Target, the plasmid stabilization system protein ParE from Prosthecobacter: MGAQVLILPLALADLEEAAEFYDEQEPGLGIEVYAFLKQCLLSLRQTAGLHRQKRGIYRYVVLGRFPYYSVYYRLEAGIALIAAVIDNRRDPQFNEDLLKSRF

Starting design, an 86-residue minibinder: MDPVEKLFEKVLKFVKKQIAHKKESKEYKKPKSKSSKKEKDGKITIIFTIKVKFHHSKHGTLKSITYRFEIITDDDGKILDLEIQL

This is the structural model for those sequences.
């Protein structure tokens, strides 16, 4: 029923970096953003394949409490392989280069 | 190729590709164990793991991730169900 989710190594690191960013602004907030983003990633169990895609790379634009991220994934054999969790507020060229390196 | 082996190789390929291109210190290991058990209804449960070690360039800390796959197949090896735990 639906897809399985596999969070690839560097996408996990992206979550940790997001948590560190928020902890530096307010101690304890990093835990909240990490939990929020992880739940968003796991929601792909139900929604994988329904997002806009280009050349097999899907983009899930996160909404809700921390609506600043996009999740990029491939869908292979019923598995959403999450390769990146990108902060949309960063420089667009930096984000584009990061995505090229992940795929 | 056996469908479970095919799935394992495909997943491993994506994991390796992601960490190989970053010029970071990276290690990974073949699955340590693969076990199977025939259930009462003729289904087979297969468990395997992939352990990945890598350094994140910004932190310098060695990270370790273990992916655990639980797969249920029929007698012919067709994958009926798949669960991945982190």
């Amino acid at each position: 029923m639906g897809a399985q989710v596999l969070i690839l190594p560097l996408a996990l690191a992206d979550l940790e970096e997001a948590a560190e960013f928020y902890d530096e602004q307010e101690p304890g907030l990093g835990i909240e953003v990490y939990a929020f983003l992880k739940q968003c990633l796991l929601s792909l169990r139900q929604t994988a394949g329904l997002h806009r895609q280009k050349r097999g790379i899907y983009r899930y634009v996160v909404l809700g409490r921390f609506p600043y991220y996009s999740v990029y994934y491939r869908l292979e054999a019923g598995i959403a392989l999450i390769a990146a969790v990108i902060d949309n507020r960063r420089d667009p060229q930096f984000n584009e280069d990061l995505l090229k390196s992940r795929f | 190729m056996d469908p479970v082996e095919k799935l394992f190789e495909k997943v491993l390929k994506f994991v390796k590709k992601q960490i190989a291109h970053k010029k970071e210190s990276k290690e990974y290991k073949k699955p340590k164990s693969k076990s199977s058990k025939k259930e009462k209804d003729g289904k087979i449960t297969i468990i395997f793991t992939i352990k990945v070690k890598f350094h994140h360039s910004k932190h310098g800390t060695l990270k370790s991730i273990t992916y655990r796959f639980e797969i249920i197949t029929d007698d012919d090896g067709k994958i009926l169900d798949l669960e991945i735990q982190l």

The site combines a target strand (Q4 to I7), the following helix (P9, L10, L12, A13 and acidic E16, E17 and E20), and a neighboring patch around E76, I79 and L81. The binder meets it with its first helix, its last three strands and nearby loops. All structures and binding effects here come from calculation, not experiment.

Every edit is to the binder. Each variant is built on, and compared with, the reference: the best design so far, initially the starting one.

## Variant 1: a loop and strand 4

What does E24P/K63E do to binding?

Prediction: Affinity is much lower, and the binder cannot be placed reliably. Binder K63 forms a salt bridge with target E16, so glutamate there probably turns attraction into repulsion. Binder E24 has no lasting target contact, but proline could also disturb its loop.

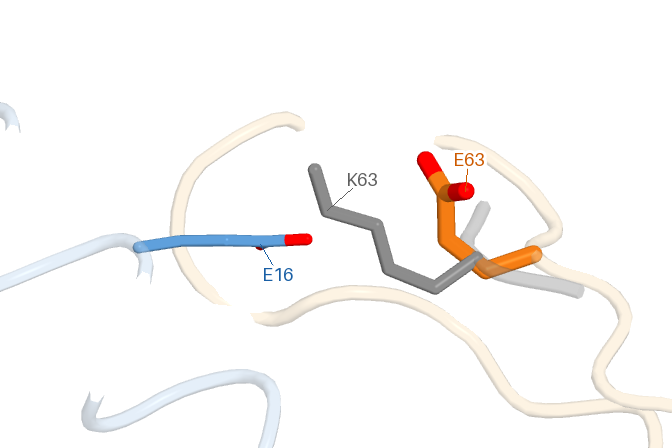
K63E near target E16, with the old side chain gray, the new one orange and target residues blue. The close-ups each come from a single predicted structure, whose polar contacts are dashed; a bond that most other predictions lack is treated as absent in the text.

## Variant 2: the periphery

How does K22R/E83S compare?

Prediction: Affinity is essentially unchanged, and the reference stays. Arginine at binder position 22 rests against target L10 as lysine does, and serine at 83, like glutamate, only grazes target Q4.

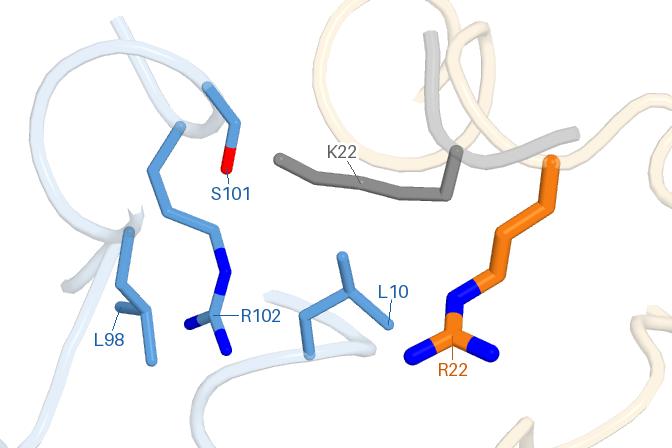
K22R with target L10, S101 and R102.

## Variant 3: two polar side chains

What follows from Q18L/H59Y?

Prediction: The calculation strongly disfavors the pair and finds no dependable binding mode. Binder Q18 hydrogen-bonds to the backbone of target L10 and A83, which leucine's side chain cannot do. Binder H59 hydrogen-bonds to target E20, and the longer tyrosine may not fit there. Either edit could be responsible.

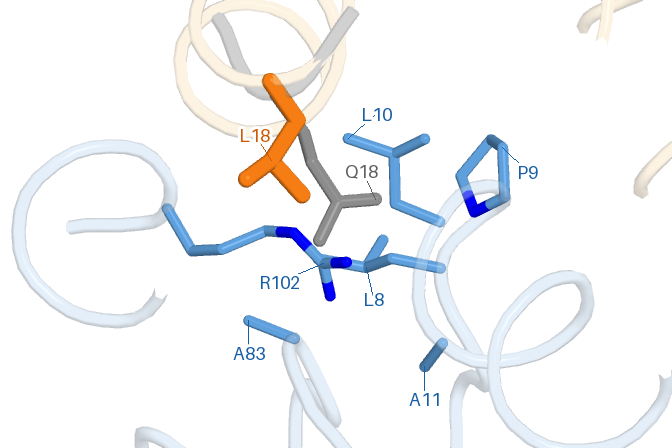
Q18L with target L8, P9, L10 and A83.

## Variant 4: the last strand

How does L82Y/I84D fare?

Prediction: Affinity falls steeply, leaving the complex uncertain. In the reference, binder L82 and I84 make backbone hydrogen bonds to target Q4 and lie against target I79, with I84 also covering target L6. Aspartate would put a charge on this greasy surface, and tyrosine may crowd the paired strands.

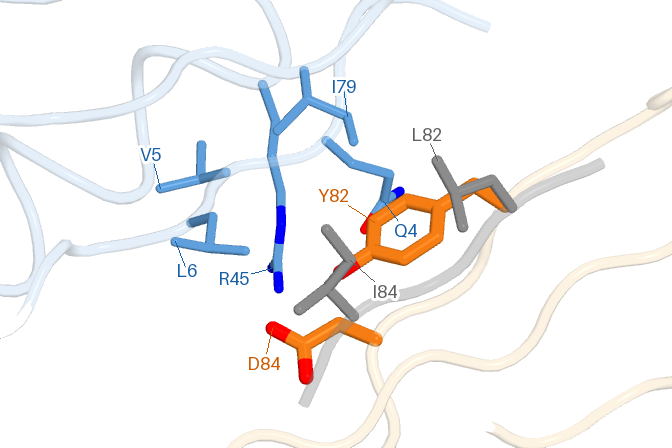
L82Y/I84D laid onto the reference pose, with target Q4, L6 and I79.

## Variant 5: hydrophobic size

What is the effect of F14W/I84V?

Prediction: This variant is heavily disfavored, with no trustworthy placement. Binder F14 sits against target R74, E76 and L81, where tryptophan may be too bulky. Valine at 84 may cover target L6 and I79 less fully than isoleucine. Their effects cannot be separated.

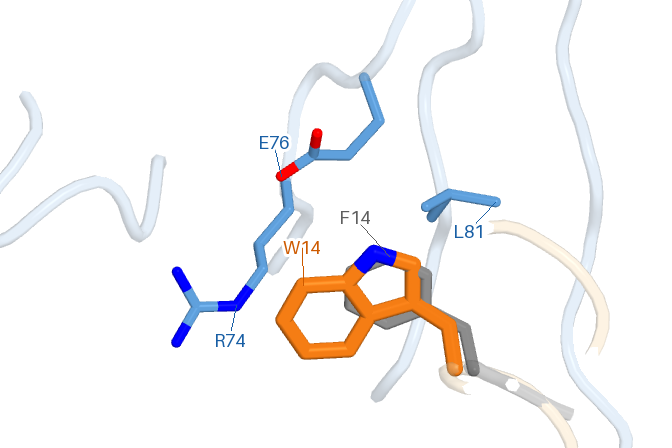
F14W with target R74, E76 and L81.

## Variant 6: around target P9

Where does V15M/V52A/H56W/I65P leave affinity?

Prediction: It is lower, and the binder shifts. Binder M15 reaches target L8 as well as P9, but binder A52, W56 and P65 all lose touch with the target. Binder H56 had met target A13 and E17, and binder I65 had covered target P9 and L12. The hydrogen bond from binder Q18 to target L10 also goes. Proline, lacking a backbone NH, plausibly disrupts strand 4.

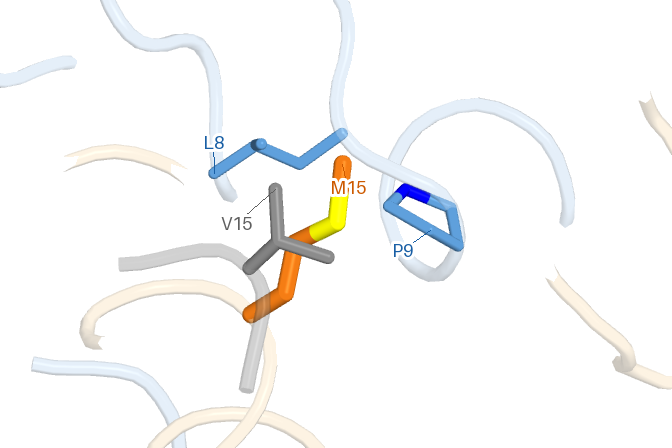
V15M with target L8 and P9.

## Variant 7: shorter side chains

What does Q18S/L86V change?

Prediction: Affinity holds about level, so neither edit is kept. Binder S18 retains the hydrogen bond to the target L10 backbone but not the one to A83, while binder V86 only brushes target L12. Binder Y67 gains contact with target P9. A small polar residue appears sufficient at 18.

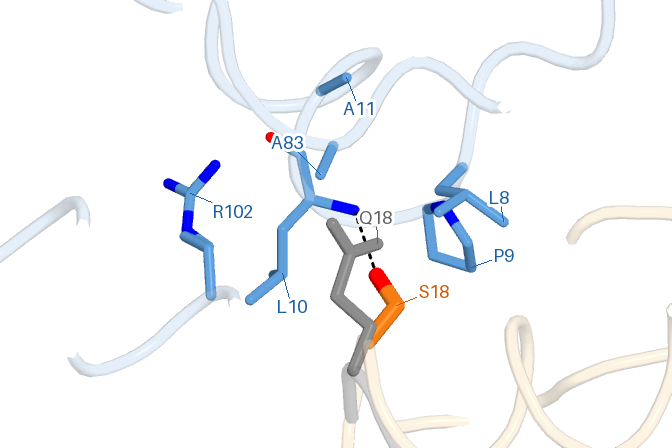
Q18S with target L8, P9, L10 and A83.

## Variant 8: two lysines

How does the calculation treat K58R/K63L?

Prediction: It favors the pair, which becomes the reference. Binder K58 has no persistent target contact, whereas R58 forms a salt bridge with target E17, despite the like charge of target R90 nearby. Binder L63 trades the bridge to target E16 for nonpolar contact with target A13. Either may supply the gain, and the E16 bridge seems dispensable in this combination.

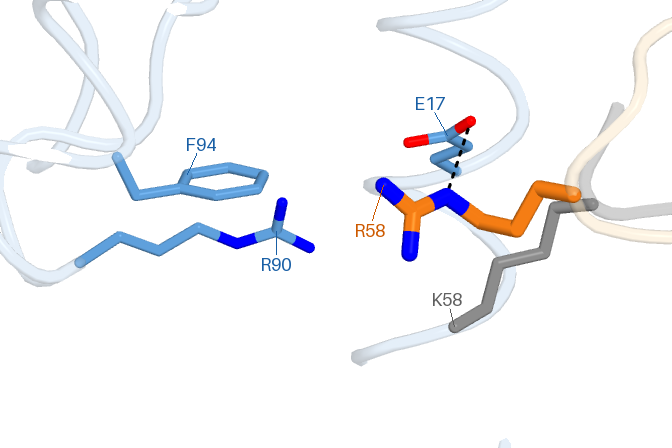
K58R with target E17, R90 and F94.

## Variant 9: two phenylalanines

What happens with V11F/L86F?

Prediction: Affinity is far lower. Binder F11 touches target L6 as valine does, while F86 moves from leucine's partners, target I7 and L12, to V5, L6 and I7. Binder R58 switches from target E17 to E20, and binder F54 loses target L10. The added bulk may unsettle the fit across the interface.

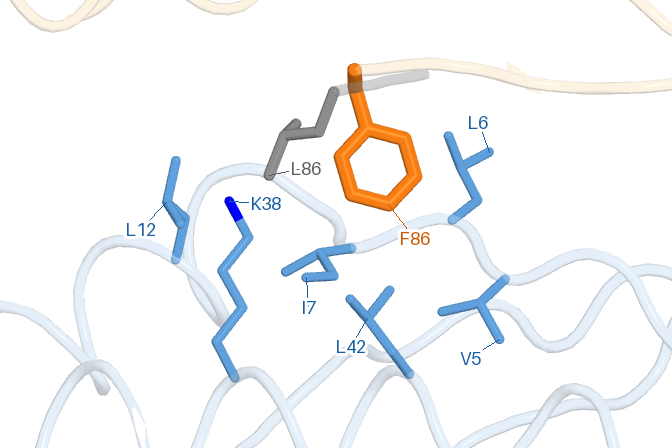
L86F with target V5, L6, I7 and L12.

## Variant 10: strands 4 and 5

What is the outcome of I65K/L82N?

Prediction: The variant is strongly disfavored, and its position on the target is unresolved. Binder I65 covers target P9 and L12, and binder L82 leans on target Q4 and I79. Lysine and asparagine bring charge and polarity to these largely nonpolar spots, probably a poor match.

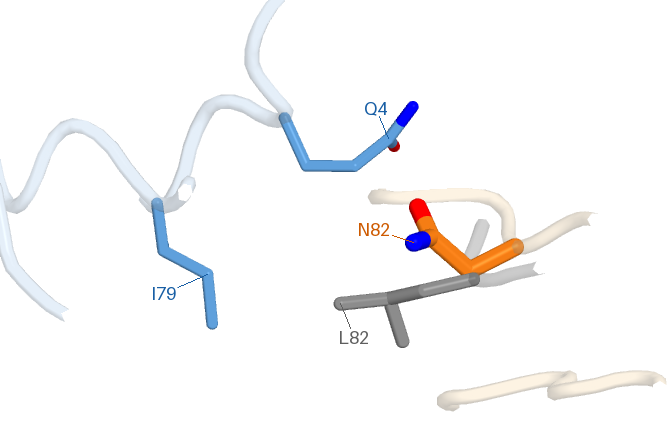
L82N laid onto the reference pose, with target Q4 and I79.

## Variant 11: helix 1 and strand 4

What does Q18N/T61R do?

Prediction: Affinity is higher, and both edits enter the reference. Binder N18 keeps glutamine's hydrogen bonds to the backbone of target L10 and A83 and adds contact with target P9. Binder I19 now reaches target L10, suggesting a snugger helix. Binder R61, unlike threonine, grazes target E16, and its charge may suit this acidic face.

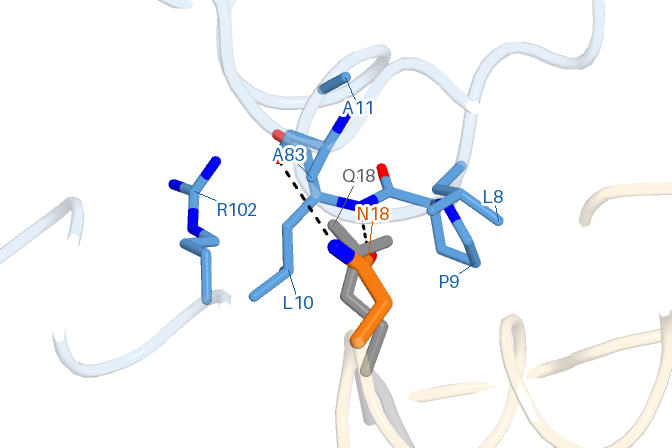
Q18N with target L8, P9, L10 and A83.

## Variant 12: across the interface

How does N18I/S57N/L63Q/Y67L perform?

Prediction: Affinity drops sharply, and the binder adopts another pose, where none of the edited residues stays in contact with the target. Isoleucine cannot make binder N18's side-chain hydrogen bonds. Binder L63's contact with target A13 disappears, as do binder Y67's contacts with target L6 and I7, including a hydrogen bond to the I7 backbone. Several anchors change at once, so none can be singled out.

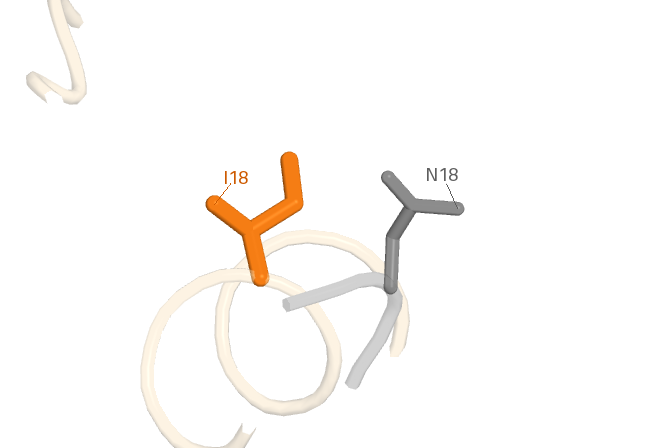
N18I, with the reference binder laid onto the variant's pose.

## Variant 13: the margins

What comes of K10R/V11L/K22Q/I71V?

Prediction: The calculation favors this set, making it the reference. Binder R10 skims target A77 instead of E76, binder L11 remains in light contact with target L6 and I79, and binder Q22 still meets target L10. Position 71 stays off the interface. Binder F69 gains contact with target L6, but other contacts go, including binder N18's hydrogen bond to target A83. These changes do not clearly explain the gain.

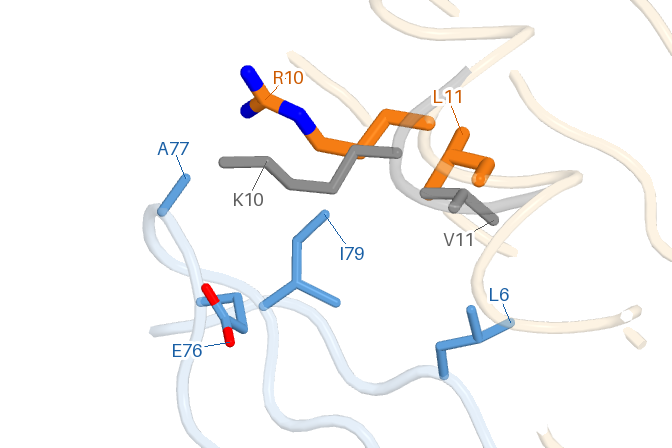
K10R/V11L with target L6, E76, A77 and I79.

## Variant 14: in and beside strand 4

What is the result of R58E/R61I/L63V/Y67R?

Prediction: Affinity is much lower, and no convincing complex emerges. In the reference, binder R58 and R61 form salt bridges with target E17 and E20, respectively. The edits remove both and place a negative charge by E17. Binder V63 has less reach toward target A13, and R67 puts a charge where tyrosine covers target L6, I7 and P9. Any of these could contribute.

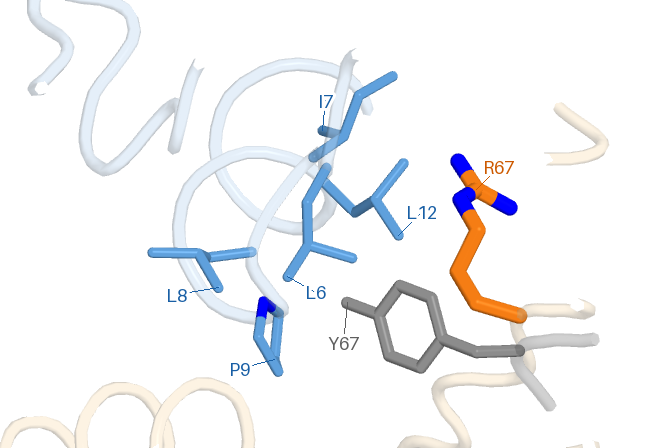
Y67R laid onto the reference pose, with target L6, I7 and P9.

## Variant 15: a loop and strand 3

How does S25V/H56D compare?

Prediction: It is disfavored, and the pose moves. Binder V25 gains a faint contact with target P9, but binder V15 and N18 lose theirs. Binder D56 only skims target A13, where histidine sits firmly, and its charge may be repelled by nearby target E17.

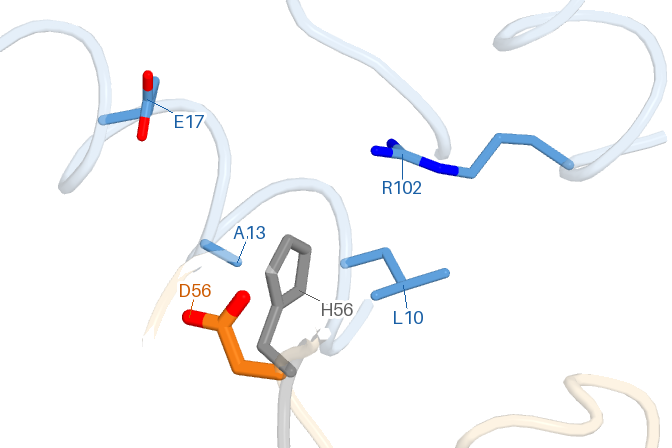
H56D with target L10, A13 and E17.

## Variant 16: helix 1 and loops

What does F14Y/N18S/S57T/D74S yield?

Prediction: Affinity is about the same, and the reference stands. Binder Y14 adds a hydrogen bond to target E76 and contact with target L6. Binder S18 keeps the bond to the target L10 backbone but otherwise touches L10 less. Positions 57 and 74 stay clear of the target. The changes may offset one another, or each may matter little.

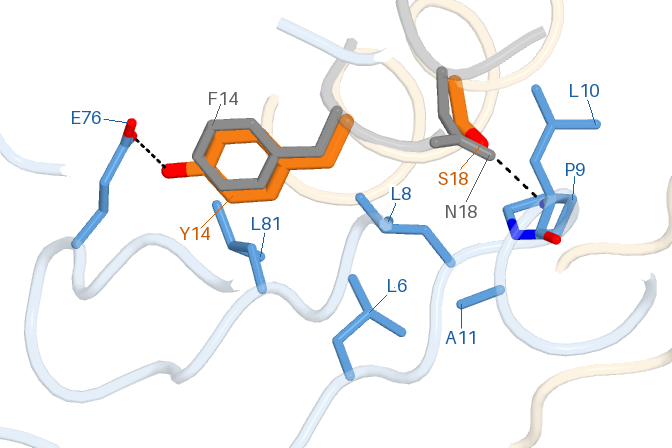
F14Y/N18S with target L6, P9, L10, E76 and L81.

## What the target wants

The best design is variant 13, which carries K10R/V11L/Q18N/K22Q/K58R/T61R/K63L/I71V. Its modelled interface is confident, and its predicted affinity is far higher than the starting design's.

Final design: MDPVEKLFERLLKFVKKNIAHQKESKEYKKPKSKSSKKEKDGKITIIFTIKVKFHHSRHGRLLSITYRFEVITDDDGKILDLEIQL

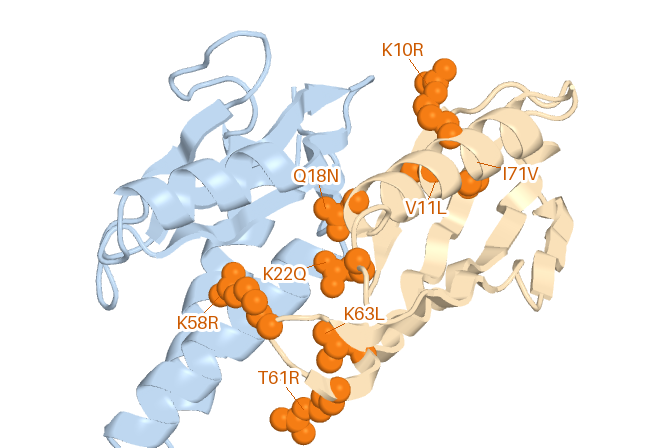
The final complex, with the target pale blue, the binder pale orange and side chains that differ from the start as orange spheres.

The predictions favor a closely fitted hydrophobic core. Binder V15, I19, F54 and I65 surround target P9, binder Y67 and F69 cover target L6, and binder L86 meets target L12. Binder L82 and I84 pair with the target strand at Q4 while offering nonpolar side chains. Binder position 14 suits phenylalanine or tyrosine against target E76 and L81.

At binder position 18, they favor a polar side chain that can hydrogen-bond to the target L10 backbone: asparagine, glutamine or serine. Along the target helix, they favor binder H56 and L63 against A13, with R58, H59 and R61 facing acidic E17 and E20.

Because edits come in groups, the warnings are inferences. The disfavored variants suggest avoiding acidic residues at binder positions 56, 58 and 63, nonpolar ones at 18, and proline in strand 4. They also argue against charged or polar replacements at 65, 67, 82 and 84, and against extra bulk such as tryptophan at 14 or phenylalanines at 11 and 86 together.